A binder for this PAS domain-containing protein faces a mixed surface: strands whose backbones offer hydrogen bonds, greasy side chains that favor burial, and lysines and arginines that need water or a polar partner close by.

Target sequence: MPRLRCRRKFVIANARVENCAIIFCNDGFCHMCGYSRAEIMQKPCTCNFLYGPDTKRLAIAQMAQALLGSEERKVEINLYRKDEMAPCQFMFGKNIGLT

Starting binder, a 72-residue minibinder: QSALERMREVLPDITLVIDRSDPNDPILRIYDKDGKRELASYSLVNAELIAMDFGDDEDGPGITIHRFRFDN

Predicted complex (target, then binder):
């Protein structure tokens, strides 16, 4: 039975500092990636600590561009949990109105 | 709607307070859901915060970026 408290996964970062440092992550995010909050705090919001062999350079650049701008776009990027040998794929999207 | 109100709507399982004890250095304080234990704090001086929202188990894959600018 899933714990409702841990369903949502997010980080908070400051976009005005170099590297967009993570200032907080919730328990759901820590559980998803397998790292503790202490390991995640102050890392770049690009989450480069999750990169691995199949993480494409183009996907990294597209994610960084999306984080700097006001527009969102979907980016397929292979990220790795701390103890996983296979990647988890995330789409990095933007919140735009569908009309 | 204020940036704090928007943050509260999209970021569940935490309680958010802006501590204005020093009017020149407002502090965002982040507590557990019950407001009993402070989990983090951060100065809002010239801050633009983002939330990278990975969703929940029902939302499917995707990351939504929410931006919050504070007037201070």
């Amino acid at each position: 039975m899933p714990r409702l408290r841990c369903r949502r996964k997010f980080v908070i970062a400051n976009a005005r500092v170099e590297n967009c440092a993570i200032i907080f992550c919730n328990d759901g995010f820590c559980h998803m990636c397998g790292y503790s909050r202490a390991e995640i705090m102050q890392k770049p919001c690009t989450c480069n600590f999750l990169y691995g062999p199949d993480t494409k350079r183009l996907a990294i650049a597209q994610m960084a561009q999306a984080l700097l701008g006001s527009e969102e776009r979907k980016v397929e990027i292979n990220l790795y949990r701390k103890d996983e040998m296979a990647p988890c794929q995330f789409m990095f999207g933007k919140n735009i109105g569908l009309t | 709607q204020s940036a704090l109100e928007r943050m509260r709507e999209v970021l569940p399982d935490i309680t958010l307070v802006i501590d204005r004890s020093d009017p020149n250095d407002p502090i965002l304080r982040i507590y557990d859901k019950d407001g009993k234990r402070e989990l983090a704090s951060y100065s809002l001086v010239n801050a633009e915060l983002i939330a990278m929202d990975f969703g929940d188990d029902e939302d499917g894959p995707g990351i939504t970026i929410h931006r919050f600018r504070f007037d201070n």

All structures were generated by a model, and the effects on binding were predicted from those structures, not measured.

In the starting model, the binder's fourth strand paired with the target backbone from K9 to A15, and its fifth ran along target M91 to G93. Each trial mutated the best design so far. Below, target residues are always labelled as such, and all others belong to the binder.

Trial 1, E48->D with P61->L, scored about level with the start. The shorter acid on strand 4 kept its backbone hydrogen bonds but lost the salt bridge to target R16, while L61 only grazed target M91. That salt bridge appeared dispensable.

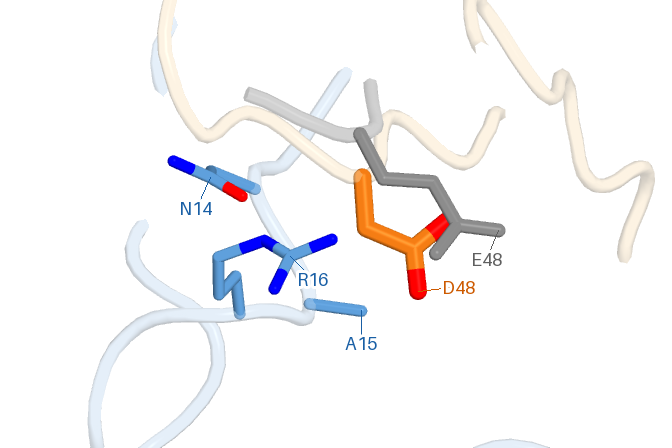
E48->D beside target N14, A15 and R16, with the old side chain gray, the new one orange and target residues blue. In every panel, a dashed line is a polar contact in that particular model; only those that persist from model to model count as bonds in the text.

Trial 2 paired A47->N with R67->S and left computed binding essentially unchanged. Position 47 had little contact to lose. On strand 5, serine gave up the arginine's hydrogen bonds to the backbone of target L67 and G69, suggesting that these contributed little.

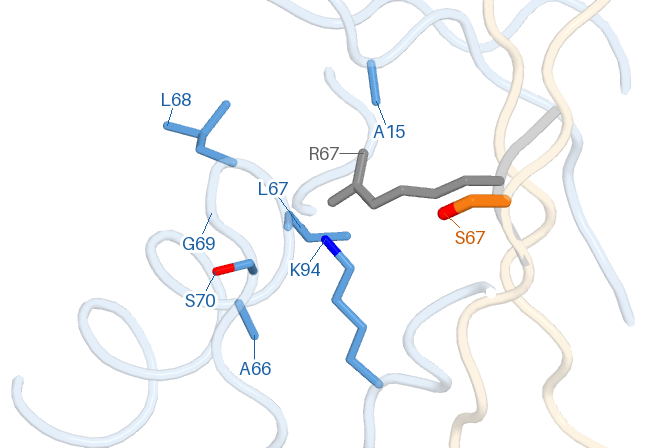
R67->S with target L67, G69 and K94.

With V10->I and L49->Y, trial 3 came out behind in the prediction. I10, in the first helix, lost a backbone hydrogen bond to target R8. Y49 still lay against target I12, N14 and I23, but Y42 and E48 lost their hydrogen bonds to target N14, perhaps because the larger ring crowded that corner.

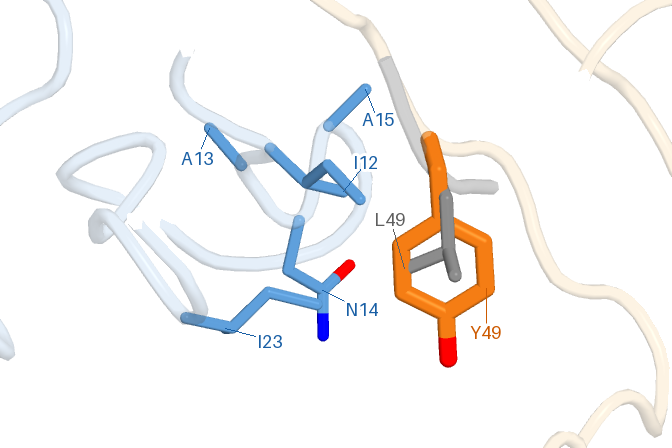
L49->Y among target I12, N14 and I23.

Trial 4 introduced L11->P and D53->E, and predicted binding fell. E53 preserved the salt bridge to target R8, whereas proline abandoned the loop leucine's hydrophobic contacts with target F10 and I12. The binder also shifted on the target, making the cause harder to assign.

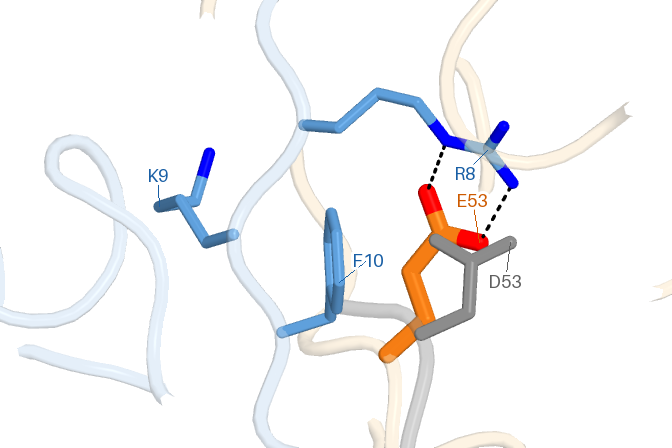
D53->E near target R8, K9 and F10.

Trial 5, L11->Q with D13->E, scored below the starting design. Glutamine reached target F10 but not I12, and the longer acid lost the hydrogen bond to target N26. New backbone bonds along strand 5 evidently did not compensate.

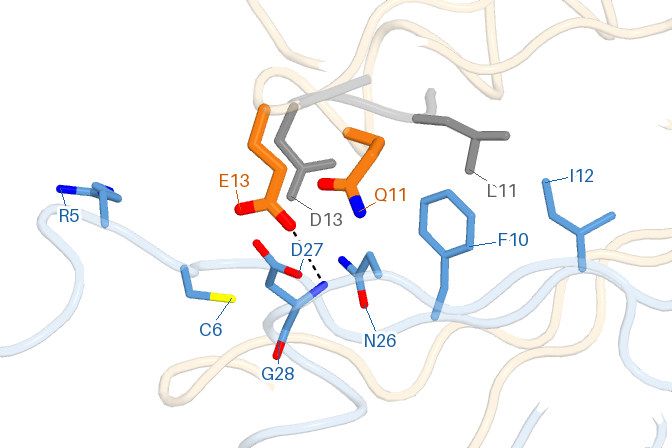
L11->Q and D13->E with target F10, I12 and N26.

A51->I and I63->F, in trial 6, made little difference to the prediction. Position 51 remained marginal to the interface. F63 leaned against target M63 and F92 but lost the backbone pairing with target M91 and G93, possibly an even trade.

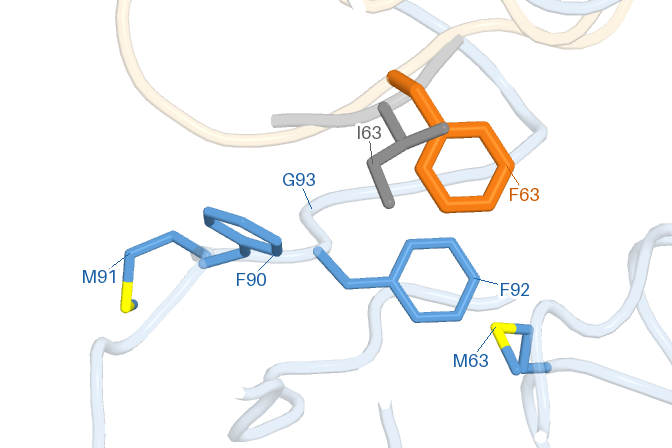
I63->F beside target M63, M91, F92 and G93.

Trial 7 combined M52->I with G55->D and came out ahead in the prediction. Isoleucine, whose branched side chain suits a strand, kept the backbone pairing with target V11 and the contacts with target V11, C45 and L67. D55 exchanged glycine's backbone bonds to target K9 for a salt bridge to target K94, which also engaged D57 and the backbone of G60. This polar cluster may explain the gain, though neither mutation was tested alone. Both were carried forward.

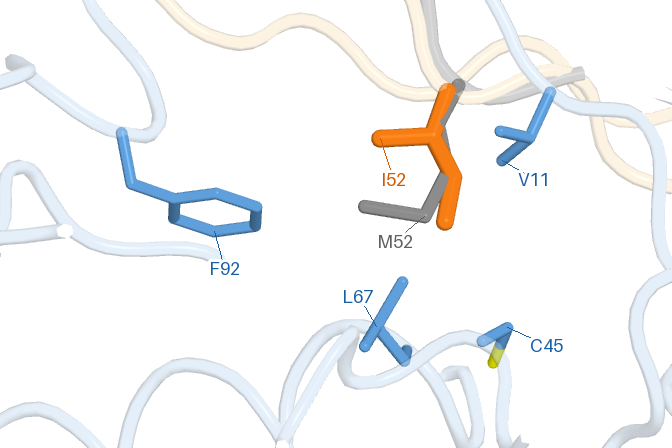
M52->I with target V11, C45, L67 and F92.

Trial 8, Y42->H with F54->I, was predicted to bind worse than this new best. H42 retained the hydrogen bond to target N14, and I54 still touched target K9, F29, M32 and F90. However, D55 and G60 let go of target K94. A smaller side chain at 54 may have filled its hydrophobic pocket less well and unsettled the neighboring loop.

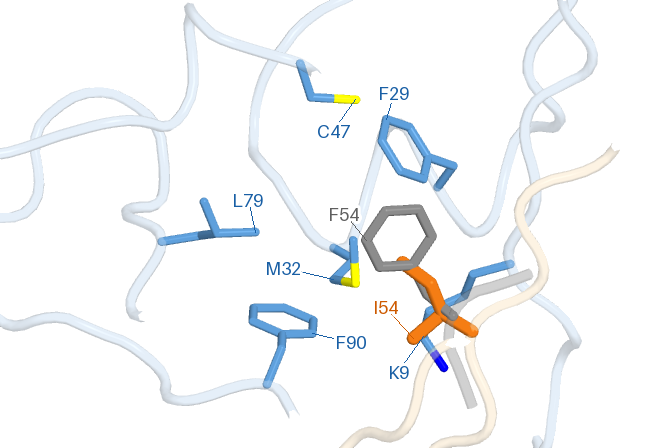
F54->I among target K9, F29, M32 and F90.

In trial 9, L49->S and P61->I sent computed binding sharply down. Small, polar serine left target I12, N14 and I23 without the leucine's cover, and Y42 and E48 lost their bonds to target N14. Meanwhile, I61 paired with the backbone of target F92 instead of M91. Lost burial and a slipped strand could both have contributed.

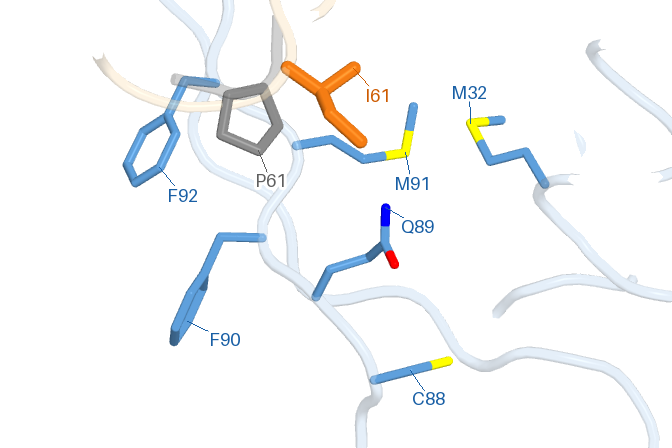
P61->I with target M32, F90, M91 and F92.

Trial 10 brought P12->D and I63->L, giving a design less likely to bind, by the model. D12 gained salt bridges to target R5 and R8. L63, however, lost both the packing against target F90 and F92 and the backbone pairing, touching target I96 instead. The added charge pairs apparently could not offset a disrupted strand 5.

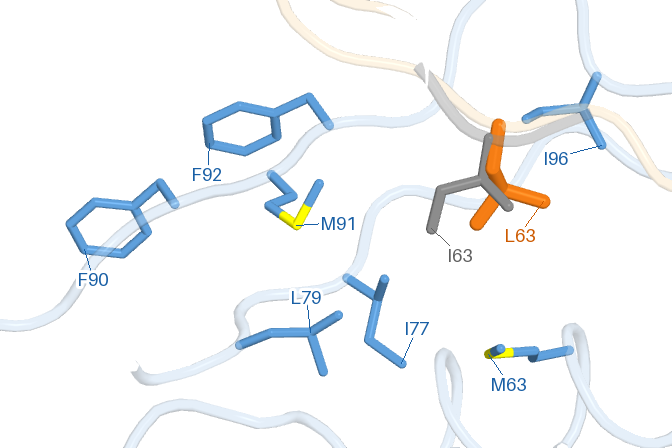
I63->L near target F90, M91, F92 and I96.

L39->F with D57->P, in trial 11, scored below the best design so far. On strand 3, F39 met target F24 just as leucine had. Proline removed the loop's salt bridge to target K94, and D55 and G60 lost their bonds to that lysine too, a plausible source of the decline.

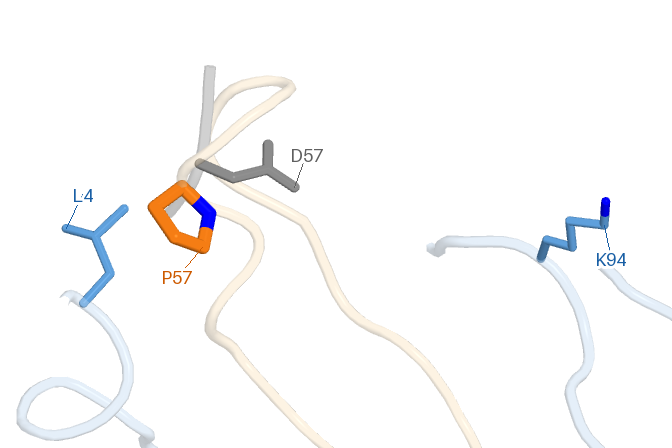
D57->P near target K94.

Trial 12 made D53->L and T64->G, and computed binding went up. Leucine surrendered the salt bridge to target R8 but nestled against target R8, F10 and I96, so burial may be worth more here than an exposed charge pair. G64 had little contact itself, but removing its side chain may have let the target's tail approach: I63 gained backbone pairing with target K94, and E9 reached target L98. Their separate contributions were unknown, and both mutations were kept.

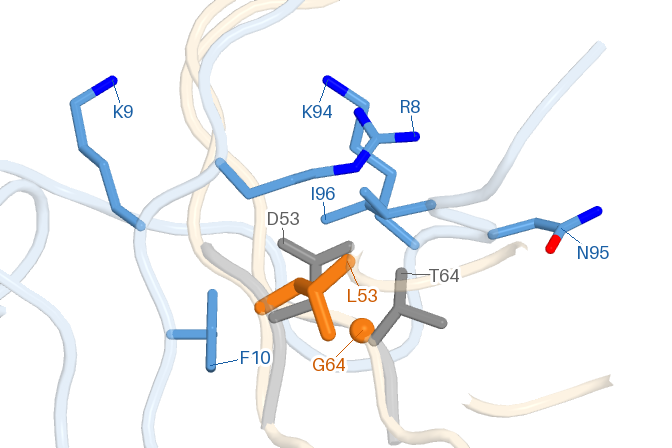
D53->L and T64->G with target R8, F10, K94 and I96.

Trial 13, Y42->I with D71->S, scored about the same as the updated best. I42 lost the hydrogen bond to target N14 yet still covered target N14 and I23, suggesting that packing was sufficient here. Position 71 made no lasting contact in either form.

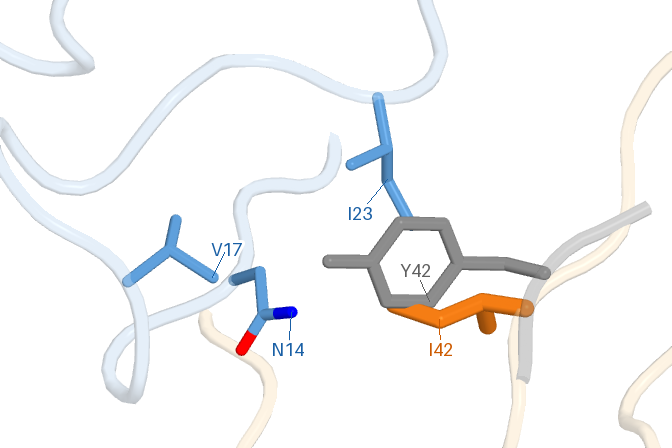
Y42->I beside target N14 and I23.

After F54->A and R67->Q, trial 14 came out far behind in the prediction. Alanine kept the backbone pairing with target K9, but its side chain reached only target M32, and the binder shifted. Q67 lost hydrogen bonds to the backbone of target A66 and L67. Since removing this arginine had been tolerated earlier, the emptied pocket at 54 was the likelier cause.

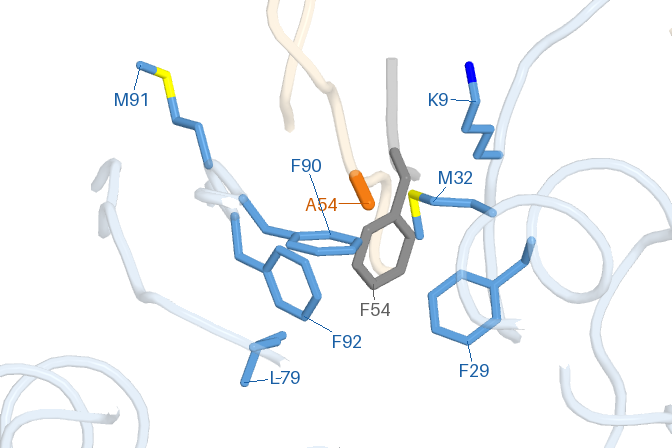
F54->A with target K9, F29, M32 and F90.

Trial 15 tried L11->V and G62->W and was predicted to bind worse. Valine touched target F10 but missed I12, as glutamine had. The bulky tryptophan on strand 5 only brushed the target, and L53 lost its contacts with target F10 and I96.

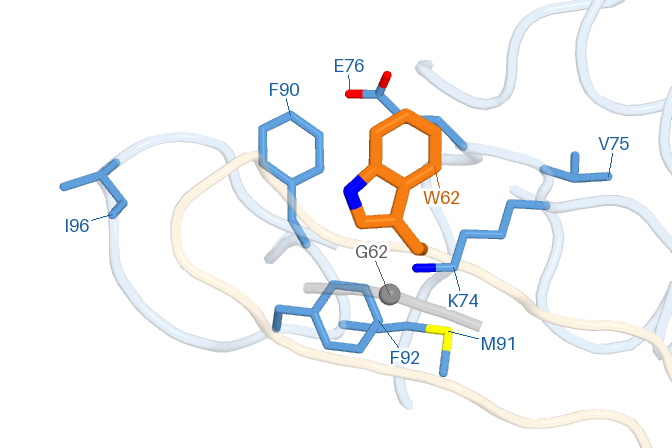
G62->W near target K74, F92 and I96.

In trial 16, I52->L and D55->P lowered computed binding. L52 retained target V11 and C45 but lost target L67. P55 made a backbone bond to target K9 but could not form the salt bridge to target K94. The binder also moved, so the damage may have extended beyond either site.

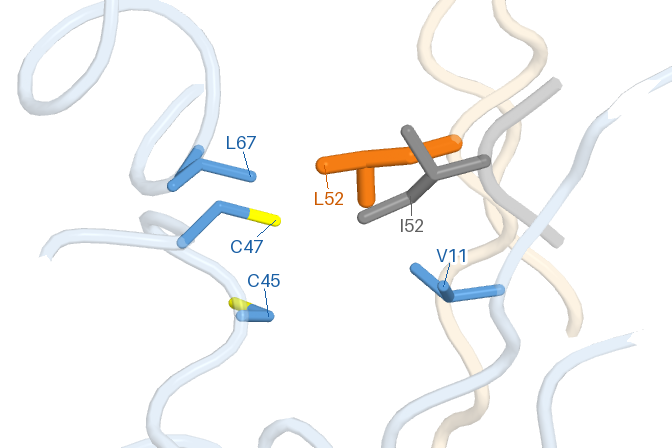
I52->L with target V11, C45 and L67.

Trial 17, Y42->H with G64->S, finished roughly even with the best design so far. Histidine again preserved the contacts with target N14 and I23, and S64 hardly touched the target. This pointed toward F54->I as the liability in trial 8, although the backgrounds differed, and suggested that glycine was not essential at 64.

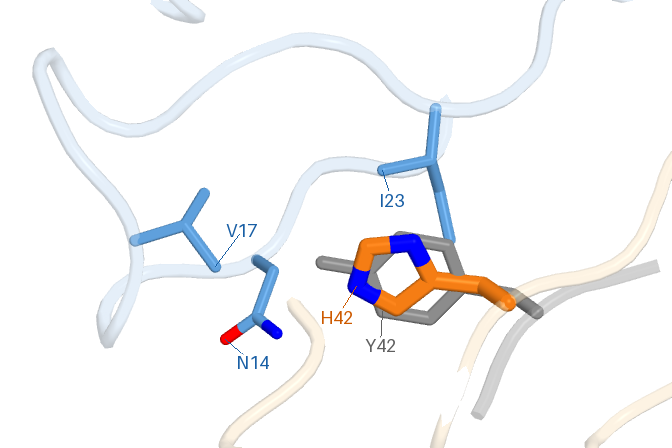
Y42->H beside target N14 and I23.

The overall best design came from trial 12 and carried M52->I, D53->L, G55->D and T64->G. It was predicted to bind far better than the start, with a confidently modelled interface.

Final sequence: QSALERMREVLPDITLVIDRSDPNDPILRIYDKDGKRELASYSLVNAELIAILFDDDEDGPGIGIHRFRFDN

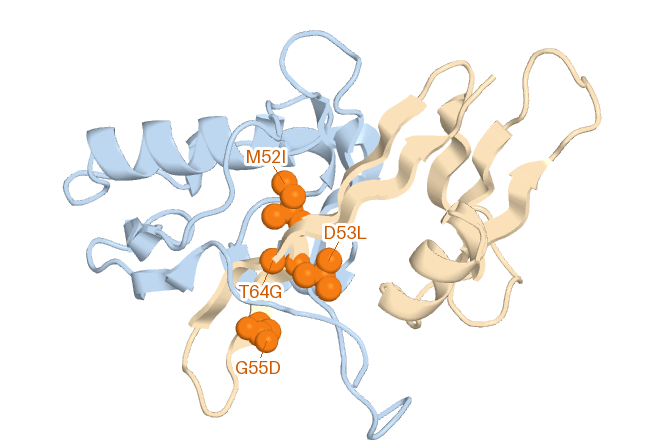
The final complex, with the target pale blue, the binder pale orange and the side chains that differ from the start as orange spheres.

The predictions favor a binder that pairs with the target's strands and covers the hydrophobic patches beside them. Because mutations came in pairs, each residue preference is an inference. Strand 4 carries much of the interface, with leucine at 49 against target I12 and I23, isoleucine at 52 reaching target L67, leucine at 53 over target F10 and I96, and a large aromatic at 54 among target F29, M32 and F90. Leucine at 11 bridges target F10 and I12, isoleucine at 63 supports strand 5 pairing, and aspartates at 55 and 57 hold target K94.

Positions 42, 47, 48, 51 and 71 appear more forgiving. The predictions argue against shrinking 11, 49 or 54, adding bulk at 49 or 62, replacing the acids near target K94 with proline, or gaining salt bridges at the expense of packing and backbone pairing.